# Fitting a nanobody to an X8 domain

How does a binder hold a surface where acidic, basic and amide side chains lie among small nonpolar patches? Burying a polar group costs it water, and a charge that suits one neighbor may repel the next. That is the problem on this X8 domain-containing protein from the 50 kb inversion clade. All structures and binding effects here come from computation, and none is measured.

The target: MAKSTSSLVFLFIFPLLLSCNNLGRNVKFAYGLEAQKSWCVAKPSSSDSTLENNIQYACSILGDCKMIQPGGSCFDPNNLLNHASVVMNQYYAFSGGNGWNCYFAGSGLIAVSDPSYDNCKYA

The starting nanobody: QVQLVETGGGLVQPGGSLKLSCAASGSISSINAMGWYRQAPGKQRELVATMWRLGFTDSEDSVKGRFTISRDNAKNTVYLQMNSLKPEDTAVYYCNALNLRGSARDYWGQGTQVTVSS

Predicted starting complex, target first:
Amino acid sequence: MAKSTSSLVFLFIFPLLLSCNNLGRNVKFAYGLEAQKSWCVAKPSSSDSTLENNIQYACSILGDCKMIQPGGSCFDPNNLLNHASVVMNQYYAFSGGNGWNCYFAGSGLIAVSDPSYDNCKYA
Amino acid sequence: QVQLVETGGGLVQPGGSLKLSCAASGSISSINAMGWYRQAPGKQRELVATMWRLGFTDSEDSVKGRFTISRDNAKNTVYLQMNSLKPEDTAVYYCNALNLRGSARDYWGQGTQVTVSS
């Protein structure tokens, strides 16, 4: 009688732990300090003026935006959305990768898949 | 369209100084950065220094401490002050302007020769 009840309790606890392990963020909380990598990219719906301001602000803080200048690894494709996304992410990573570091007046979007391409590596 | 005109190149002895100027004209309201590139014979064009619209500047490590970028906003002109020149600095120096707004484009001047001859 007591052994059967204890076995059912173990079975419930054991599957719950396995299920929690599949959810990543919430499940791994009990096992360590593993941070899930994320990136900041520009929302495609952002206005040109917002994206330009984001580049100017982020570059002024970073002190280096060579990657979006001619010859830089992230210069191509040469368009505003691409350049803003790269620089916004560089700022996000250097600022500690917190959600507020990706706000950019509502123009930032958190990504959990690496947006890097070709020779352009997002930090 | 944006036109860029470089001046100030020339021949100088090692240890000497030159000041390059790049005047921008035309549709300049959306220029986000102006900078200097250089290309030595047989080498790739490389970035030397950048002036961003908000006044932030940067320069490559090989010229840091020797080259200074500055600007005159009233004249839409950026300058490259080059001190302690070395033979390795011999190149054609190009002005570049980066326009990120709308139909994003980068613009180049025709270049000015700098020769440091020992």

Numbering runs sequentially along each chain, without an antibody scheme. Each mutant is built on and compared with the baseline, the best design so far. Edits are always in the binder.

## CDR3 and its neighboring loops

Can a mutant with L98F, L100F and G102P out-bind the baseline? L98 grazes target I68, Q69, P70 and F75, L100 rests on I55, L80 and H83, and G102 has no lasting partner.

No, it is predicted to fall short. F98 and P102 make no stable contact, F100 loses target H83, and binder D58 trades its salt bridge with K66 for a hydrogen bond to Q69. The rings may fit less well, but no edit is isolated.

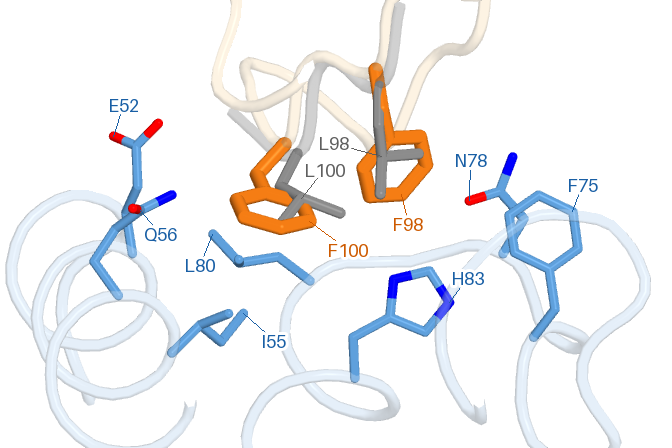
L100F and L98F near target I55, F75, L80 and H83, with old side chains gray, new ones orange and target residues blue. Throughout, dashed lines are the polar contacts of just the one model drawn; a bond that most other predictions lack is treated as absent in the text.

Is it fair to say that S30L, F56L and R101T together outperform the baseline? S30 has no regular contact, F56 lies against target C59 and S60, and R101 pairs with E52.

No, predicted binding is far worse, and the complex cannot be placed reliably. Losing an aromatic face or a salt bridge could each contribute.

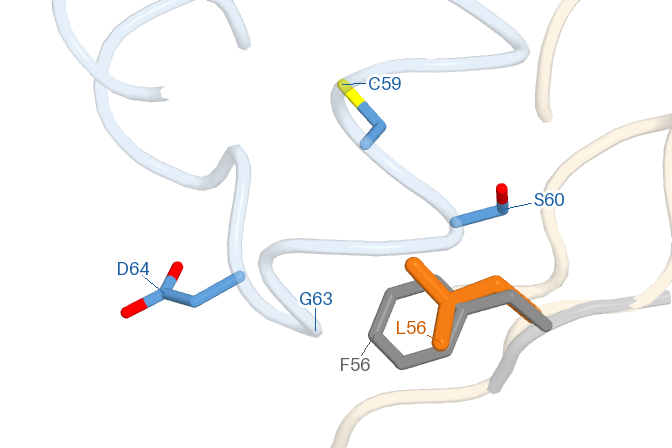
F56L, overlaid on the baseline pose, near target C59 and S60.

Would L98P make the complex more or less stable? The leucine only skims target I68, Q69, P70 and F75.

Much less stable, by prediction, with no trustworthy binding mode. Proline restricts the backbone and lacks an amide hydrogen, so it may distort the base of CDR3.

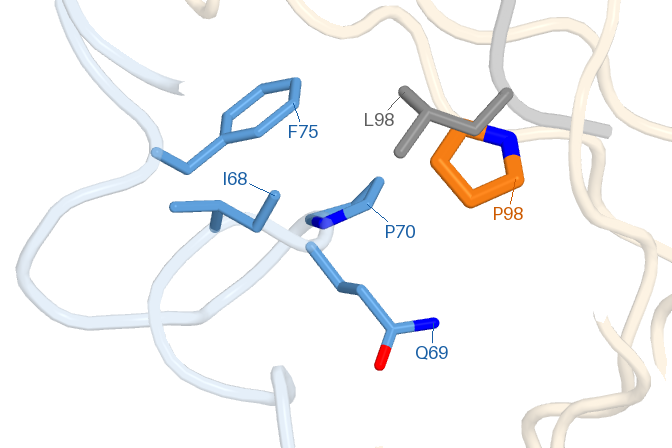
L98P, overlaid on the baseline pose, near target I68, Q69, P70 and F75.

Would I regret ordering A104V? This alanine brushes target N78 and N79.

Probably, since modelled binding drops sharply and the pose becomes uncertain. Such light contacts explain little, though a larger side chain may crowd the loop.

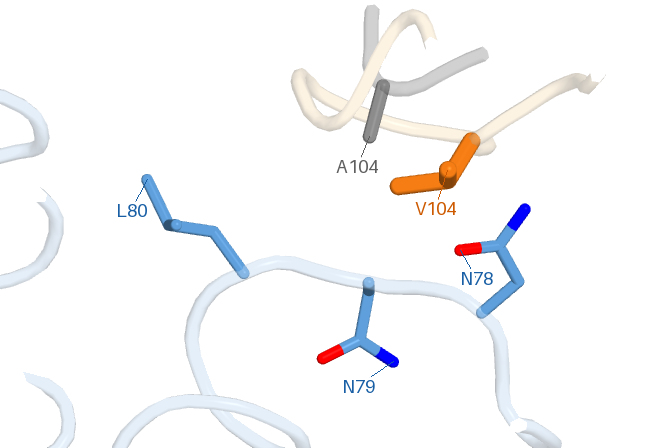
A104V beside target N78, N79 and L80.

Can S30K, L98Y and D106K together beat the baseline? S30 has no settled partner, L98 lightly meets the target loop around P70, and D106 sits against P70 itself.

No, the mutant is predicted to fall far short and finds no dependable pose. Added bulk or positive charge could be responsible.

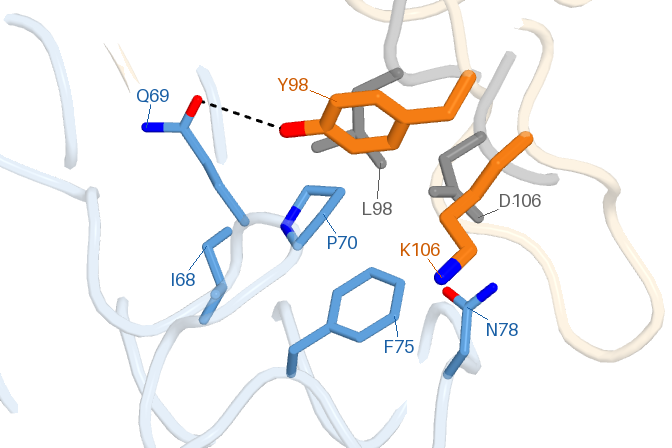
L98Y and D106K near target Q69, P70, F75 and N78.

## CDR2 and the polar face

Does a mutant with T50I, L54E and D58N outperform the baseline? T50 hydrogen-bonds to target Q69, and L54 leans on Q56 while bonding to it through the backbone. D58 forms a salt bridge with K66 but lies near the like-charged D64.

No, computed binding is much weaker and the placement is unresolved. Isoleucine cannot supply threonine's hydroxyl, and glutamate puts charge in place of a nonpolar contact, but the effects cannot be separated.

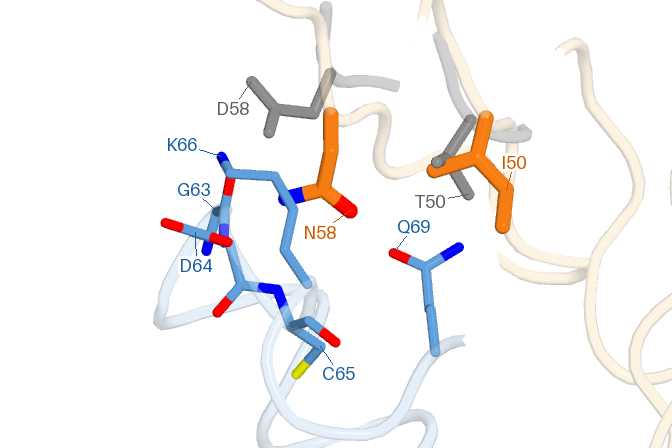
D58N and T50I, overlaid on the baseline pose, near target D64, K66 and Q69.

With D58N alone, would the complex be more or less stable? The aspartate is attracted to target K66 and repelled by D64.

Far more stable in the prediction, and this mutant becomes the baseline. N58 gives up the salt bridge and settles against D64. In this setting, relieving repulsion seems worth more than the ion pair. It also points to T50I, L54E or both as the previous mutant's trouble.

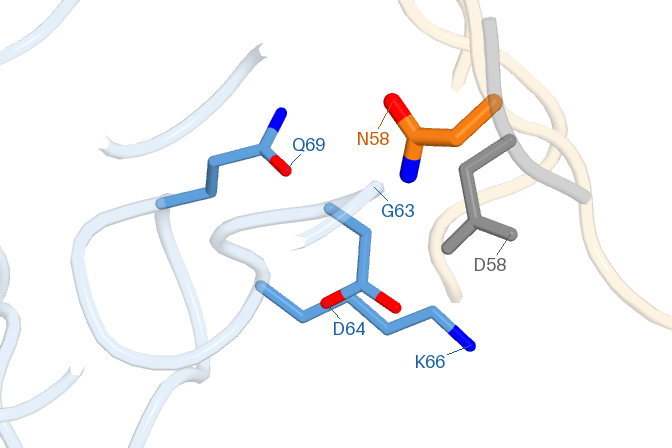
D58N among target G63, D64, K66 and Q69.

Is R53F an order I would regret? In this baseline, R53 makes a salt bridge with target E52, lies along Q56 and hydrogen-bonds to it through the backbone.

Probably, because predicted binding gets much worse. F53 keeps only a glancing contact with Q56, and a neutral ring is unlikely to replace arginine's pairing with E52.

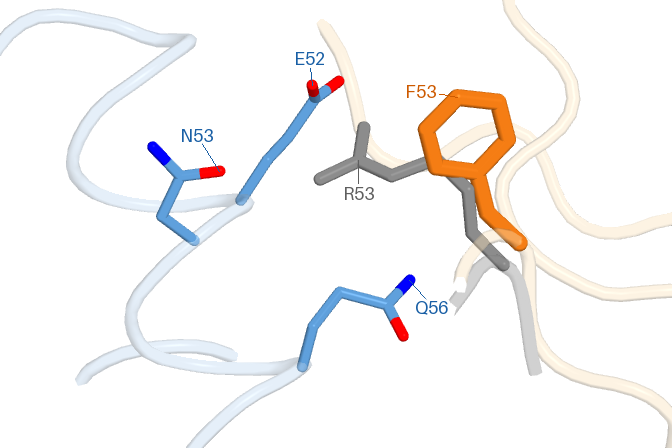
R53F near target E52, N53 and Q56.

Can W52Y out-bind the baseline? The tryptophan nestles against target C65, I68 and Q69.

No, the prediction is roughly a tie, so the baseline stays. Y52 contacts I55 and Q69 and hydrogen-bonds to Q69. Binder L54 gains contacts with E52 and N53, and F56 gains a backbone bond to Q56, while N32 and R53 lose theirs. Gains and losses appear to cancel.

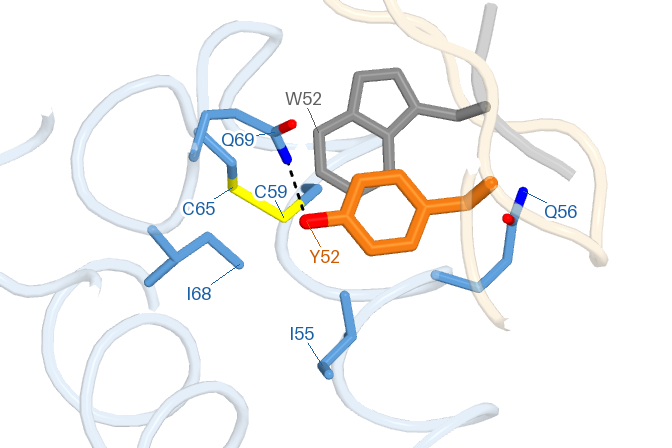
W52Y among target I55, C65, I68 and Q69.

## Across the three binding loops

Is it true that S30R, N32T and N58D together outperform the baseline? S30 grazes target E52, N32 meets E52 and has a backbone bond to Q56, and N58 rests on D64.

No, the mutant is expected to bind far less well. R30 finds no regular partner, and T32 keeps only E52. D58 bonds to Q69 and the C65 backbone but brings back the like charge near D64, while binder E60 loses its salt bridge with K66. No single edit can be blamed.

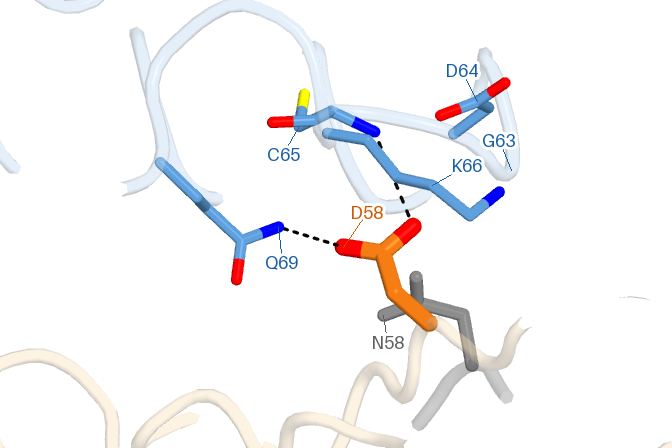
N58D near target D64, C65, K66 and Q69.

Would R53Y, L54M and G102Y leave the complex more or less stable? R53 pairs with target E52, both R53 and L54 contact and backbone-bond to Q56, and G102 brushes D48.

Much less stable, as modelled. Y53 hardly reaches Q56, M54 touches it without the backbone bond, and Y102 has no lasting contact. As with R53F, the missing salt bridge is a likely contributor.

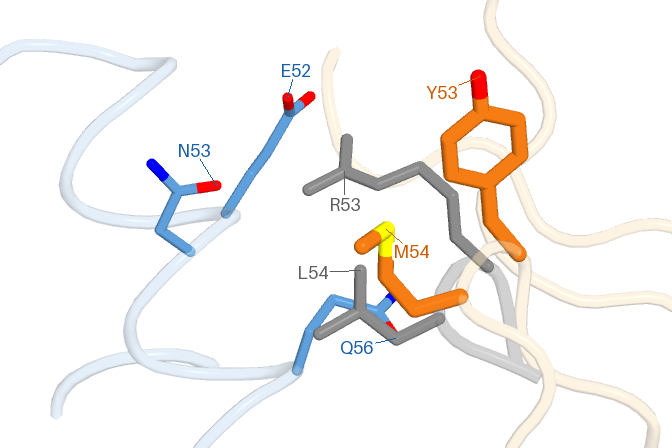
R53Y and L54M near target E52, N53 and Q56.

Would I be sorry to order T50Q, F56P and A104H together? T50 hydrogen-bonds to target Q69, F56 covers C59 and S60, and A104 sits against N79.

Probably, as predicted binding falls steeply and no credible pose emerges. Proline might bend CDR2, and the other two edits might crowd their sites.

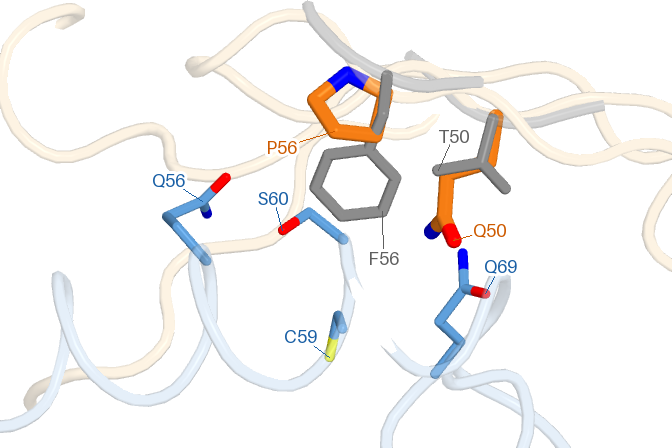
F56P and T50Q, overlaid on the baseline pose, near target C59, S60 and Q69.

Can N32T, W52F and N58D together out-bind the baseline? N32 meets target E52 and Q56, W52 lies on C65, I68 and Q69, and N58 touches D64.

Yes, they are predicted to, and all three carry forward. T32 keeps E52, while F52 fits against I55, C59 and Q69. D58 remains near D64, but now has a salt bridge with K66 and hydrogen bonds to Q69 and the backbone of C65 and K66. Binder Y37 loses its bond to the P70 backbone.

The earlier mutant sharing N32T and N58D had S30R instead of W52F. Perhaps the smaller ring lets CDR2 seat so that aspartate earns its place, though the credit cannot be assigned to one edit.

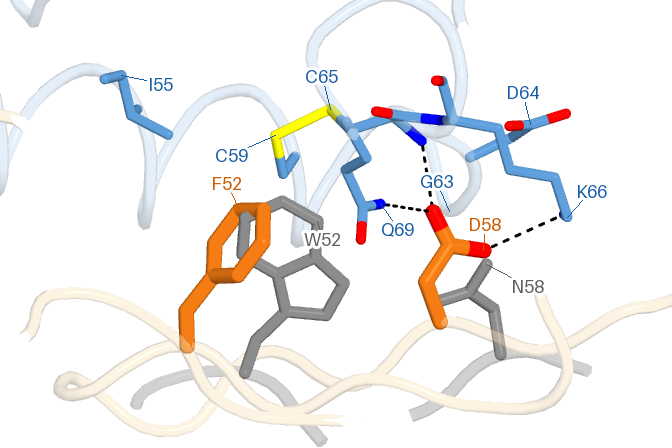
W52F and N58D near target I55, C59, D64, K66 and Q69.

Is it fair to say that S30R outperforms this baseline? S30 has no consistent target contact.

No, its computed binding is weaker. R30 has no partner either, so the contacts do not explain the loss.

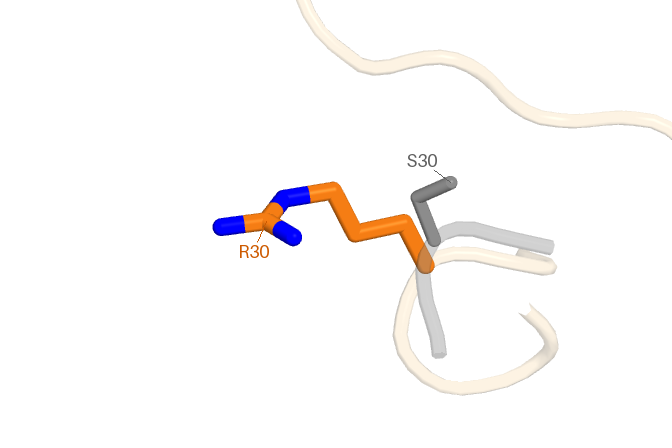
S30R, with no target residue near enough to be drawn.

## CDR2 and CDR3 along the target's loops

With S59T, N96R and R105K, would the complex gain or lose stability? S59 has a backbone bond to target K66, N96 skims P70, and R105 grazes N78.

It is predicted to lose a great deal, leaving the pose in doubt. A long, charged side chain at the base of CDR3 may be disruptive, but it is not tested alone.

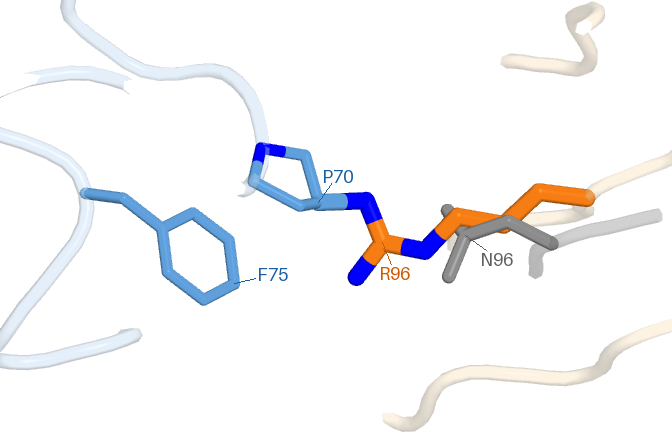
N96R near target P70 and F75.

Would I regret ordering G55Y, F56E and D58H together? G55 and F56 make backbone bonds to target Q56, F56 covers C59, S60, G63 and C65, and D58 bonds to C65, K66 and Q69.

Probably, for expected binding is far poorer and no convincing complex forms. The edits remove glycine's flexibility, an aromatic face and a carboxylate, any of which could matter.

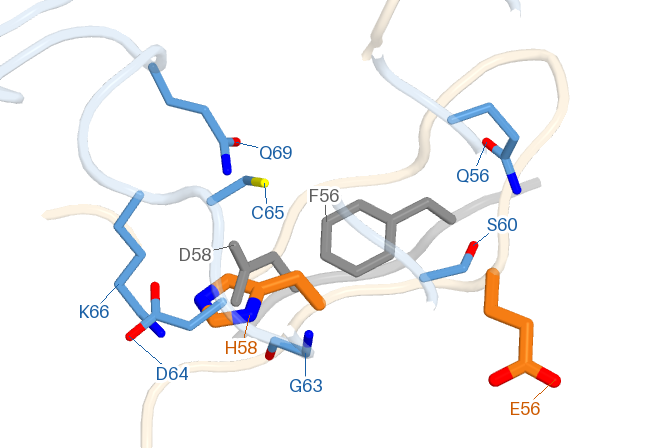
D58H and F56E, overlaid on the baseline pose, near target S60, D64, K66 and Q69.

## What the predictions favor

The best design differs from the start by N32T and W52F, with position 58 back at aspartate. Its modelled interface is confident, and it is predicted to bind far better than the start.

Its sequence: QVQLVETGGGLVQPGGSLKLSCAASGSISSITAMGWYRQAPGKQRELVATMFRLGFTDSEDSVKGRFTISRDNAKNTVYLQMNSLKPEDTAVYYCNALNLRGSARDYWGQGTQVTVSS

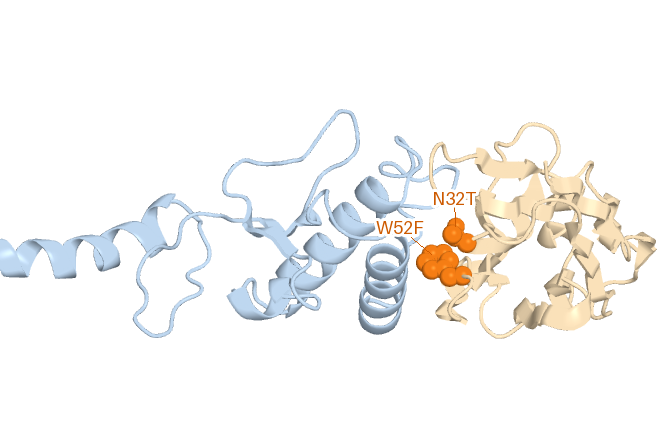
The whole final complex, with the target pale blue, the binder pale orange and side chains that differ from the start as orange spheres.

The predictions favor an interface centered on CDR2. They prefer arginine at binder position 53, paired with target E52, which R101 also engages. Position 52 accepts several aromatics, with phenylalanine against target I55, C59 and Q69 in the best combination. Binder residues 54 to 56 offer backbone bonds to target Q56, F56 covers the patch around C59, and T50 hydrogen-bonds to Q69.

Position 58 depends on its surroundings. Asparagine is favored in the starting context, while aspartate works in the T32 and F52 design, where several bonds may offset target D64. In CDR3, L98 meets target P70 and F75, and L100 meets L80 and H83.

The clearest things to avoid are phenylalanine at 53, proline at 98, valine at 104 and arginine at 30. Replacing T50 or F56 also looks risky, though that evidence comes only from combined edits.